The starting design is an antibody Fv modelled against a Nif11 domain-containing protein from Desulfovibrionaceae, lying across the target's helices and its C-terminal tail. Every structure and binding effect described here is computed, and none has been measured.

Target: MNAASMREAVKAFYDDLSREPRLRAAFEALDPSRGRTAWLRDVVGLGREFGHVFDERTFAAVSEELAGGAKPARPWWRFW

Starting design: VH: EVQLVESGGGLVQPGGSLRLSCAASGFDIKYVTIHWVRQAPGKGLEWVAAINGLFRKTYYADSVKGRFTISADTSKNTAYLQMNSLRAEDTAVYYCSRSSWLRPLDVWGQGTLVTVSS VL: DIQMTQSPSSLSASVGDRVTITCRASQDISYLLAWYQQKPGKAPKLLIYSADELESGVPSRFSGSRSGTDFTLTISSLQPEDFATYYCQQGYSSPRTFGQGTKVEIK

Computed backbone of the complex, before any changes:
């Protein structure tokens, strides 16, 4: 799967996240205090469970782009 | 590029109401959490309220619960703070700011002054 | 609510001094701590996020560290432009509480 396809999958994941209660609840249950690598891996796994295939690097890059292009960082907020 | 601009501050009598606006540019508020943080003259920062754009979930400090309502209009890329039953202790500069799960309050507006006085 | 206790409330130091400001959380907040600088009449500015990550454009003389629930902001060689008030903020839970601030004055 190429980078352009994974970028679209992340955007679709965000759309699904805003509309699907089961996905939202699972996402909100993820614990960012476990560290960036573990949290990103959990997000990738959750995406796959709901039909969205992307990797950690692509998720972080698209998320930063949507929030205004800030450089990648560790997860900051437990619930947001 | 990335910017937040507050408006709506002013002088109001105790018991009155004001509505603050926080207009965002350079990003989509749907993908961030918008916060209101206030600072009384000569005092420290006090977190007031937040709204998560994606989930539209709202959060309030105990000192403002029941009196203040935060909202967002994603079509206008603007968040609002409706302040009712204002008290003298609500006098402050009100800042809006944003966070995401990757960053804390990394962009701040210039602030808007709210003065609650007889 | 998580209380954030900053120490000291104020300090005076000379240009070139090493300055240390501490912030203690009333419970575990993991690494979910940010530091802000605020100059008079200005909005706060993010310096450090995730306890020890330097925000883009912030001078390398600023650093952050964590030991359990104790967090430290260090300025390795204080400069005249570092005259400001510094705040910590926890990002672990609502309400997103700030410390009371530390005013740094240059002698």
């Amino acid at each position: 799967m190429n980078a352009a396809s994974m970028r679209e999958a992340v955007k679709a994941f965000y759309d699904d996240l805003s509309r699907e209660p089961r996905l939202r609840a699972a996402f909100e249950a993820l614990d960012p205090s476990r560290g960036r690598t573990a949290w990103l891996r959990d997000v990738v796994g959750l995406g796959r469970e709901f039909g969205h295939v992307f990797d950690e690097r692509t998720f972080a890059a698209v998320s930063e782009e949507l929030a205004g292009g800030a450089k990648p960082a560790r997860p900051w907020w437990r619930f947001w | 590029e990335v910017q937040l601009v507050e408006s709506g501050g002013g002088l109001v009598q105790p018991g009155g109401s004001l509505r603050l606006s926080c207009a965002a540019s350079g990003f989509d508020i749907k993908y961030v959490t918008i916060h209101w943080v206030r600072q009384a003259p000569g005092k420290g920062l006090e977190w007031v309220a937040a709204i998560n754009g994606l989930f539209r979930k709202t959060y309030y400090a105990d000192s403002v619960k029941g009196r203040f309502t935060i909202s967002a209009d994603t079509s206008k890329n603007t968040a609002y703070l409706q302040m009712n039953s204002l008290r003298a202790e609500d006098t402050a500069v009100y800042y809006c700011s944003r966070s995401s799960w990757l960053r804390p309050l990394d962009v701040w507006g210039q602030g808007t002054l709210v003065t609650v006085s007889s | 609510d998580i209380q954030m206790t900053q120490s000291p409330s104020s300090l005076s130091a000379s240009v070139g001094d090493r300055v240390t400001i501490t912030c203690r959380a009333s419970q575990d907040i993991s690494y979910l701590l940010a530091w802000y600088q605020q100059k008079p009449g200005k909005a706060p500015k993010l310096l450090i996020y995730s306890a020890d990550e330097l925000e883009s454009g912030v001078p390398s003389r600023f650093s952050g560290s964590r030991s359990g629930t104790d967090f430290t902001l260090t300025i390795s060689s204080l400069q005249p432009e570092d005259f400001a008030t510094y705040y910590c903020q926890q990002g672990y839970s609502s309400p997103r509480t700030f410390g009371q601030g530390t005013k740094v004055e240059i002698k």

Numbering runs sequentially along each chain, not by an antibody scheme. Binder residues are marked VH or VL, and unmarked residues belong to the target.

VH W101 in CDR-H3 sits among the aromatics Y14, F27, W39 and F59. From CDR-H2, VH L54 and VH F55 cover the helical surface around L17 and R24, while VH Y31 lies against Y14 and L66. VL contacts the loop at P32 and S33, and both chains meet the tail, where R74 forms salt bridges with VL D52 and VL E53. Each round edits the working design, the best so far, and is judged against it.

Round 1 tries VH Y59F + VL Y92A, which is predicted to be harmless. The two tyrosines rested against W80 and R78, and neither replacement keeps a steady contact, although VL Y31 gains one with G35. These two tail contacts appear dispensable. With no advantage to the pair, the starting design stays.

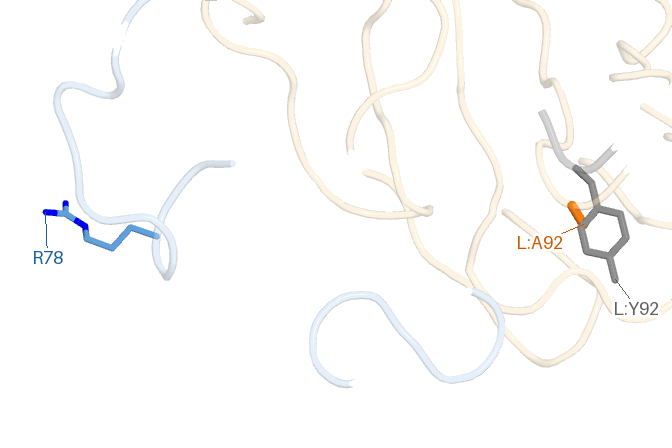
VL Y92A is shown near R78, with the old side chain gray, the new one orange and the target's residues blue. Here and below, any dashes link polar atoms that lie close in one sampled model; the description keeps to bonds found in a majority of the models.

Round 2 makes the single edit VL S50L, and it is predicted to weaken binding. The serine's backbone hydrogen-bonded to R74, whereas the leucine lies against R36 in a shifted pose. Leucine has the same backbone atoms, so the likely problem is a bulkier, nonpolar side chain fitting poorly near these arginines. The serine is retained.

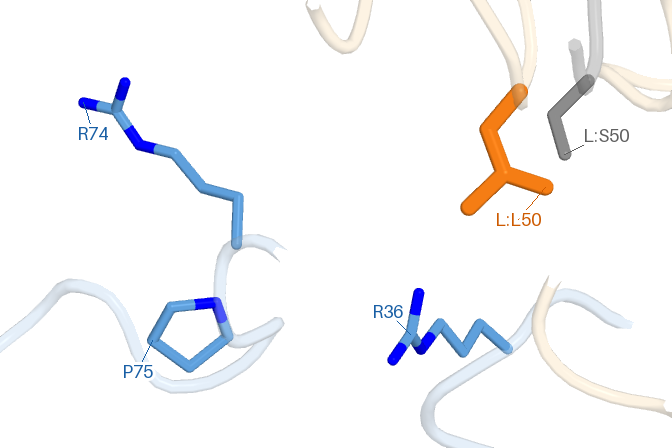
VL S50L is shown with R36, R74 and P75.

In round 3, VH W101N + VL L32G + VL G91D is expected to hurt badly. No reliable pose emerges. The tryptophan had contacted four aromatics and shared a backbone hydrogen bond with W76, which VL L32 also touched and VL G91 grazed. Removing two hydrophobic side chains while adding a charge could undo this cluster, but no single edit can be blamed. All three are dropped.

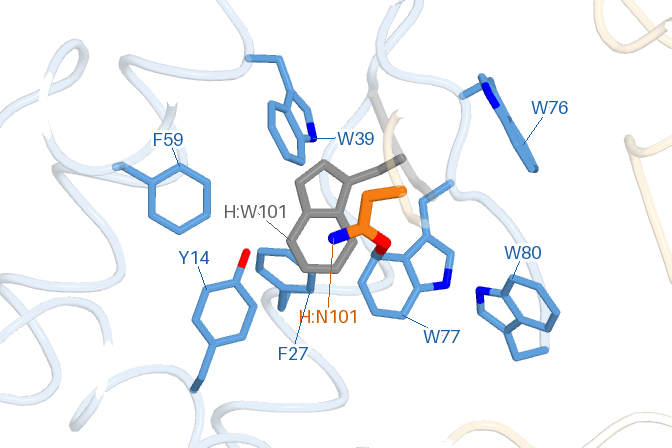
VH W101N is shown with Y14, F27, W39, F59 and the tail tryptophans.

Round 4 combines VL L33I + VL A34V + VL Y92F, with no predicted change in binding. The first two positions give up their contact with W76, faint in the case of VL L33, and the ring at VL 92 trades R78 for S33. These conservative swaps seem to be tolerated together, but are not adopted.

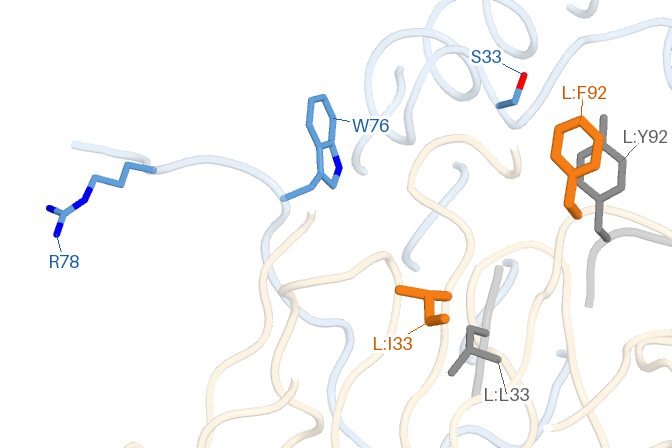
VL Y92F and VL L33I are shown with S33, W76 and R78.

Round 5 brings VH F55L + VL Y49I, a pair predicted to strengthen binding. The phenylalanine touched L17, R24, F27 and E28, while the leucine keeps only R24, and VL I49 loses the tyrosine's contact with A73. As the pose shifts, however, VH R56 hydrogen-bonds to the backbone of S18 and settles against R24, despite their like charges. The benefit may come from this reseating, since neither edited residue gains a partner. Both edits enter the working design.

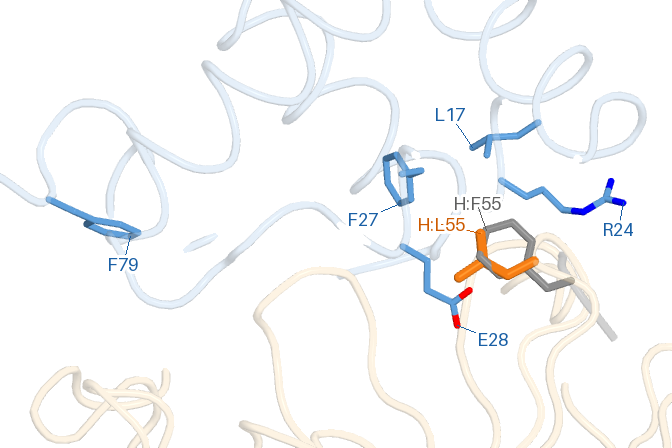
VH F55L is shown with L17, R24, F27, E28 and F79.

For round 6, VH G26W + VH K57V is predicted to be very harmful, and the complex cannot be placed with confidence. In the working design, VH K57 forms a salt bridge with E28, which valine cannot do. VH G26 only brushes G68, but tryptophan there adds great bulk and restricts the backbone. Either could be responsible, and neither is kept.

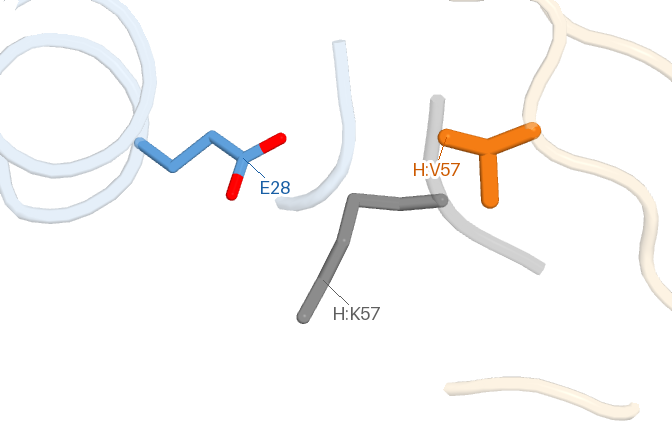
VH K57V is shown beside E28.

Round 7 tests VH Y31S + VH R56G, which is predicted to weaken binding sharply. Here too there is no dependable pose. Serine is too short to replace the ring lying against Y14 and L66, and glycine has no side chain to reach S18 or R24. Stripping two contact points at once is a plausible cause, and the pair is discarded.

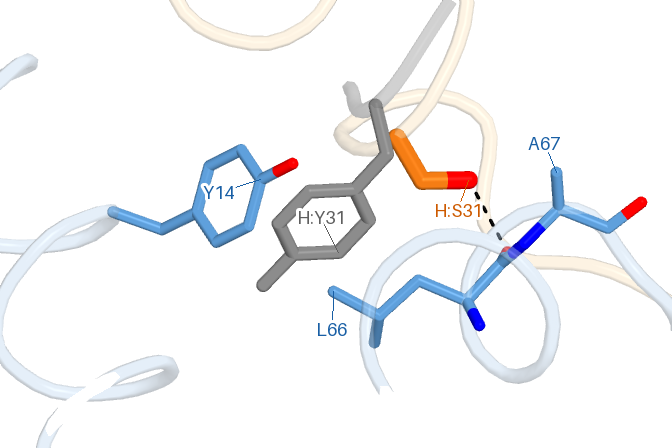
VH Y31S is shown with Y14, L66 and A67.

Round 8 changes one residue, VH L102F, and is expected to help. The leucine touched R36 and W39. In a shifted pose, the phenylalanine keeps W39 and reaches L40, F59, A60, E64, A73 and P75. A broad, flat ring probably fills this largely hydrophobic surface better, enough to outweigh losing the VH F27 contact with A67 and the VL Y31 hydrogen bond to the backbone of R36. The edit is carried forward.

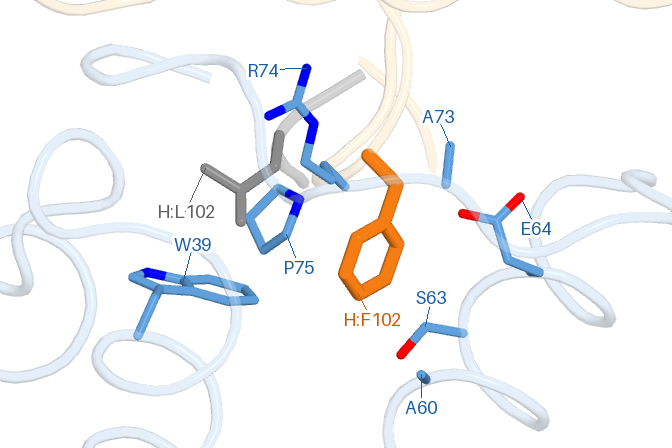
VH L102F is shown with W39, A60, S63, E64 and tail residues A73 to P75.

Round 9 applies VH L105R + VL S50G + VL Q89P, and a large loss of binding is predicted. VL 50 exchanges its hydrogen bond to R74 for a glancing contact with W76, VL 89 loses its faint tail contacts, and VH L55 leaves E28. VH 105 has no steady target contact in either form. These modest differences hardly explain the outcome, so the new charge or the proline may be disturbing the Fv itself. The working design is unchanged.

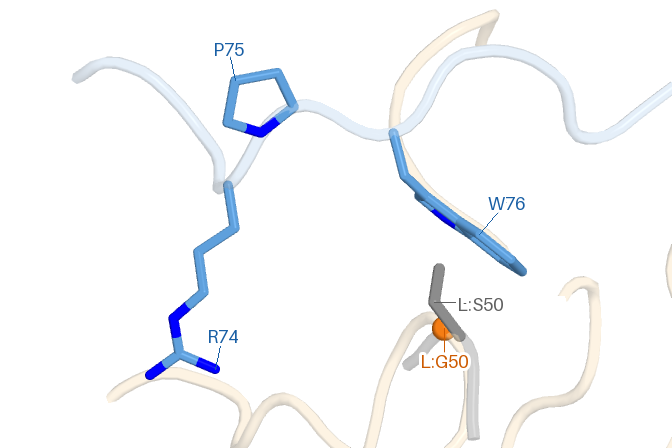
VL S50G is shown with R74, P75 and W76.

In round 10, VH L55Y + VH S100T is predicted to be neutral. VH L55, by now touching L17, E28 and W80, becomes a tyrosine that contacts L17, R24 and E28 and hydrogen-bonds to the last. VH T100 only skims A67. The pose shifts, VH L54 gains S18 and VL Y31 regains its bond to R36, but VH R56 loses S18 and R24. Gains and losses may cancel, and the pair is set aside.

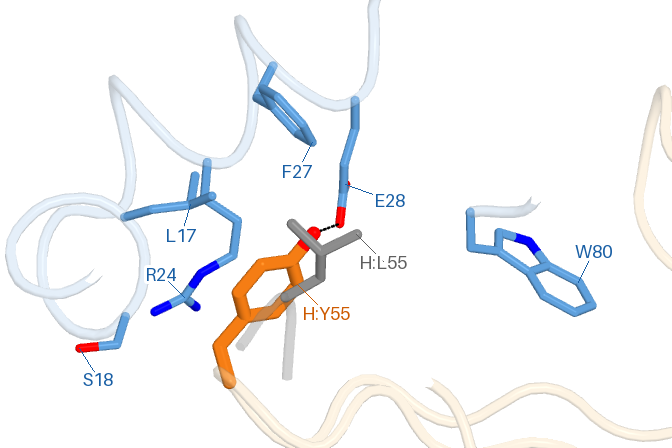
VH L55Y is shown with L17, S18, R24, F27, E28 and W80.

Round 11 introduces VL E53K + VL R96Y, which is expected to hurt severely. The glutamate's salt bridge with R74 gives way to a lysine near the same positive charge. VL 96 touches W77 both before and after, while VH R56 loses its contacts and a few new ones form elsewhere. Electrostatic repulsion is the most natural explanation, though the charge reversal is not tested alone. Neither edit survives.

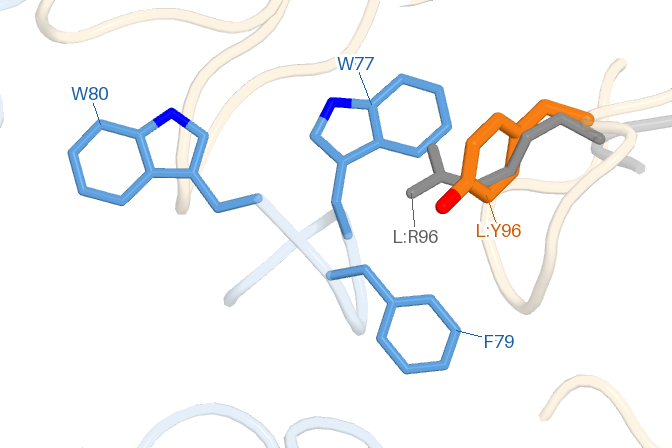
VL R96Y is shown with W77, F79 and W80.

Round 12 joins VH L55Y + VH R98K + VL S50L, a set predicted to be harmful. The tyrosine again hydrogen-bonds to E28 as VH R56 lets go, and the lysine preserves the arginine's bond to the backbone of A67. VL L50 loses the bond to R74 and makes only marginal contact with R36. Because that edit was unfavorable alone in round 2, it is the leading suspect. The set is not adopted.

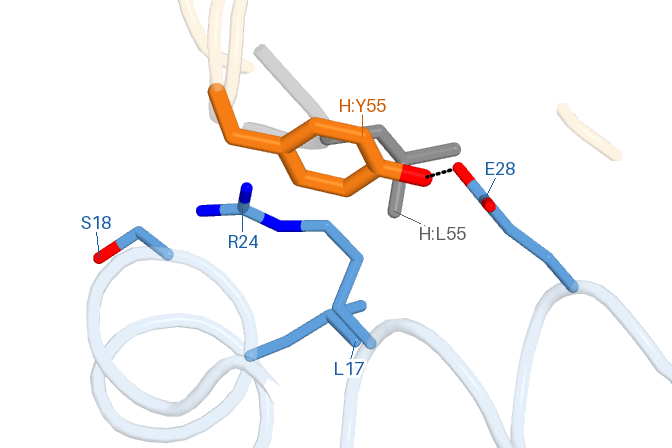
VH L55Y is shown with L17, S18, R24 and E28, with the old binder overlaid on the new pose.

With round 13 comes VL Y31S + VL R96E, predicted to weaken binding greatly. VL Y31 had hydrogen-bonded to the backbones of P32 and P75 and lain along S33 and G35, while VL R96 leaned on W77. Neither replacement holds a steady contact, and the pose moves. Serine retains a hydroxyl but presumably lacks the reach to use it, and the charge reversal may add to the cost. Both original residues stay.

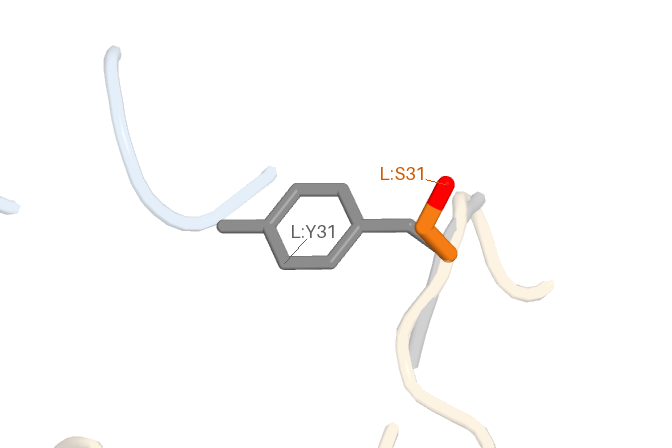
VL Y31S is shown with the old binder overlaid on the new pose and no target residue near enough to draw.

Round 14 pairs VH S100T + VL Y92K and is predicted to be helpful. The threonine just grazes A67, and the lysine gives up the tyrosine's hydrogen bond and packing with R78. In the shifted pose, VH F27 returns to A67 and VL Y31 bonds to the backbone of R36. The edited side chains' own contacts do not explain the gain, which may be indirect. Both edits join the working design.

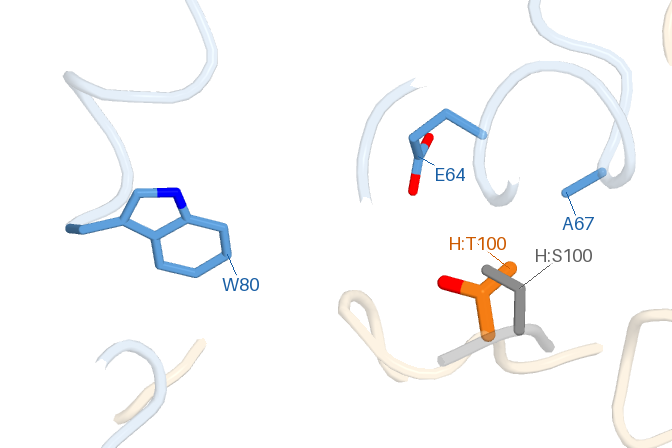
VH S100T is shown with E64, A67 and W80.

In round 15, VH L55Y + VH R98K + VH R103L is predicted to strengthen binding. Where VH L55 now touched only R24, the tyrosine adds L17 and E28, with a hydrogen bond to the latter. VH K98 maintains the bond to A67, and VH L103 brushes R36, replacing an arginine that no longer had a steady partner. The pose shifts, bringing VH F102 and VL L32 onto P32 and VH F27 onto G68, while VH R56 disengages.

The first two edits also appeared in round 12, with a different third edit and background. The benefit therefore belongs to this combination, and all three are carried forward.

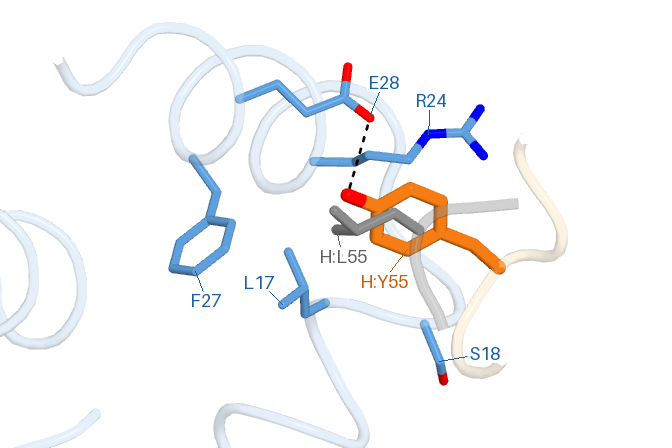
VH L55Y is shown with L17, S18, R24, F27 and E28, with the old binder overlaid on the new pose.

Round 16 tries VH Y31F + VH L54V, and binding is expected to stay about the same. Phenylalanine keeps Y14 and L66, suggesting that the ring matters more here than the hydroxyl. The shorter valine holds Y14 and L17 but not S18, and VH F27 slips off G68. The working design stands.

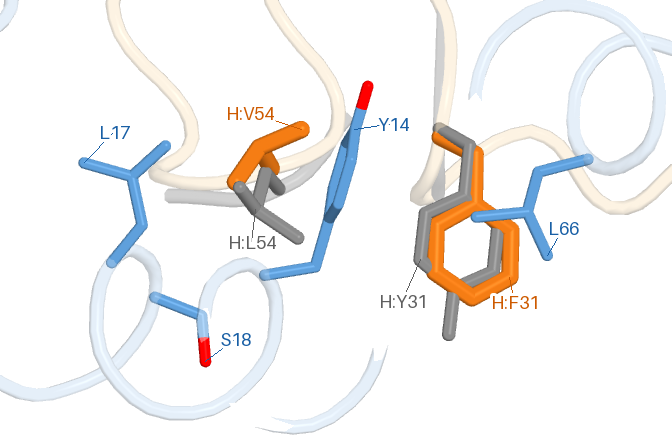
VH L54V and VH Y31F are shown with Y14, L17, S18 and L66.

Round 17 makes VH G26P + VL L54F, which is predicted to be harmless. The pose shifts and VH 26 loses its slight contact with G68, while VL 54 has no steady partner in either form. Even rigid proline is tolerated at VH 26, so the trouble in round 6 is unlikely to reflect a strict need for glycine. The edits are not kept.

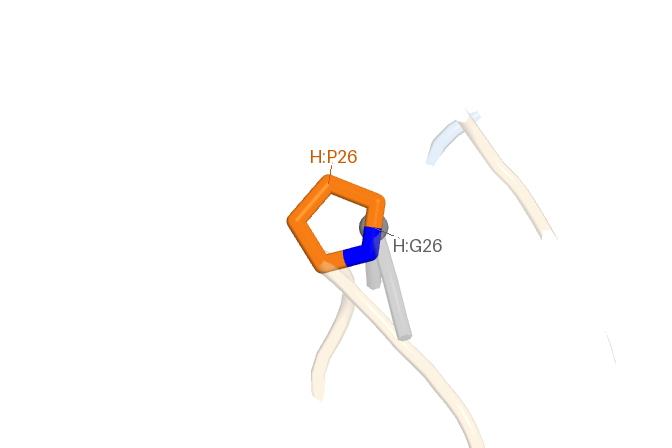
VH G26P is shown with no target residue near enough to draw.

The best design overall is the one from round 15, predicted to bind far more strongly than the start, with a confidently modelled interface. Relative to the start it carries VH F55Y + R98K + S100T + L102F + R103L and VL Y49I + Y92K.

Final design: VH: EVQLVESGGGLVQPGGSLRLSCAASGFDIKYVTIHWVRQAPGKGLEWVAAINGLYRKTYYADSVKGRFTISADTSKNTAYLQMNSLRAEDTAVYYCSKSTWFLPLDVWGQGTLVTVSS VL: DIQMTQSPSSLSASVGDRVTITCRASQDISYLLAWYQQKPGKAPKLLIISADELESGVPSRFSGSRSGTDFTLTISSLQPEDFATYYCQQGKSSPRTFGQGTKVEIK

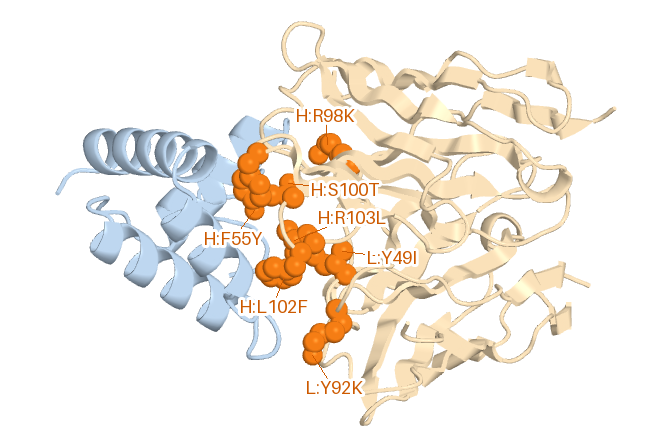
The whole final complex is shown with the target pale blue, the binder pale orange and the side chains that differ from the start as orange spheres.

For this target, the predictions favor a binder that holds the helices and the loop around P32, with the tail's steady contacts gone from the final model. Large aromatics form the center. VH W101 hydrogen-bonds to Y14 and contacts W39, while VH F102, the only substitution predicted to help on its own, lies against P32, R36 and W39. Beside them, the models favor a ring at VH 31 for Y14 and L66, an aliphatic side chain at VH 54 for Y14 and L17, and hydrophobic VH V2, VH F27 and VH V32 around A67 and G68.

Polar groups complete the interface. E28 takes a salt bridge from VH K57 and, in the final combination, a hydrogen bond from VH Y55. Either lysine or arginine at VH 98 reaches the backbone of A67. VL S30, VL Y31 and VL L32 hold the target's loop, with the tyrosine bonding to the backbones of P32 and R36. The small, polar VL S50 and acidic VL E53 also engage R36.

The predictions argue against leucine at VL 50. Less directly, since these edits came in groups, they also disfavor a positive charge at VL 53, losing the lysine at VH 57, replacing VL R96, and shrinking the aromatics at VH 31, VH 101 or VL 31 to small polar residues.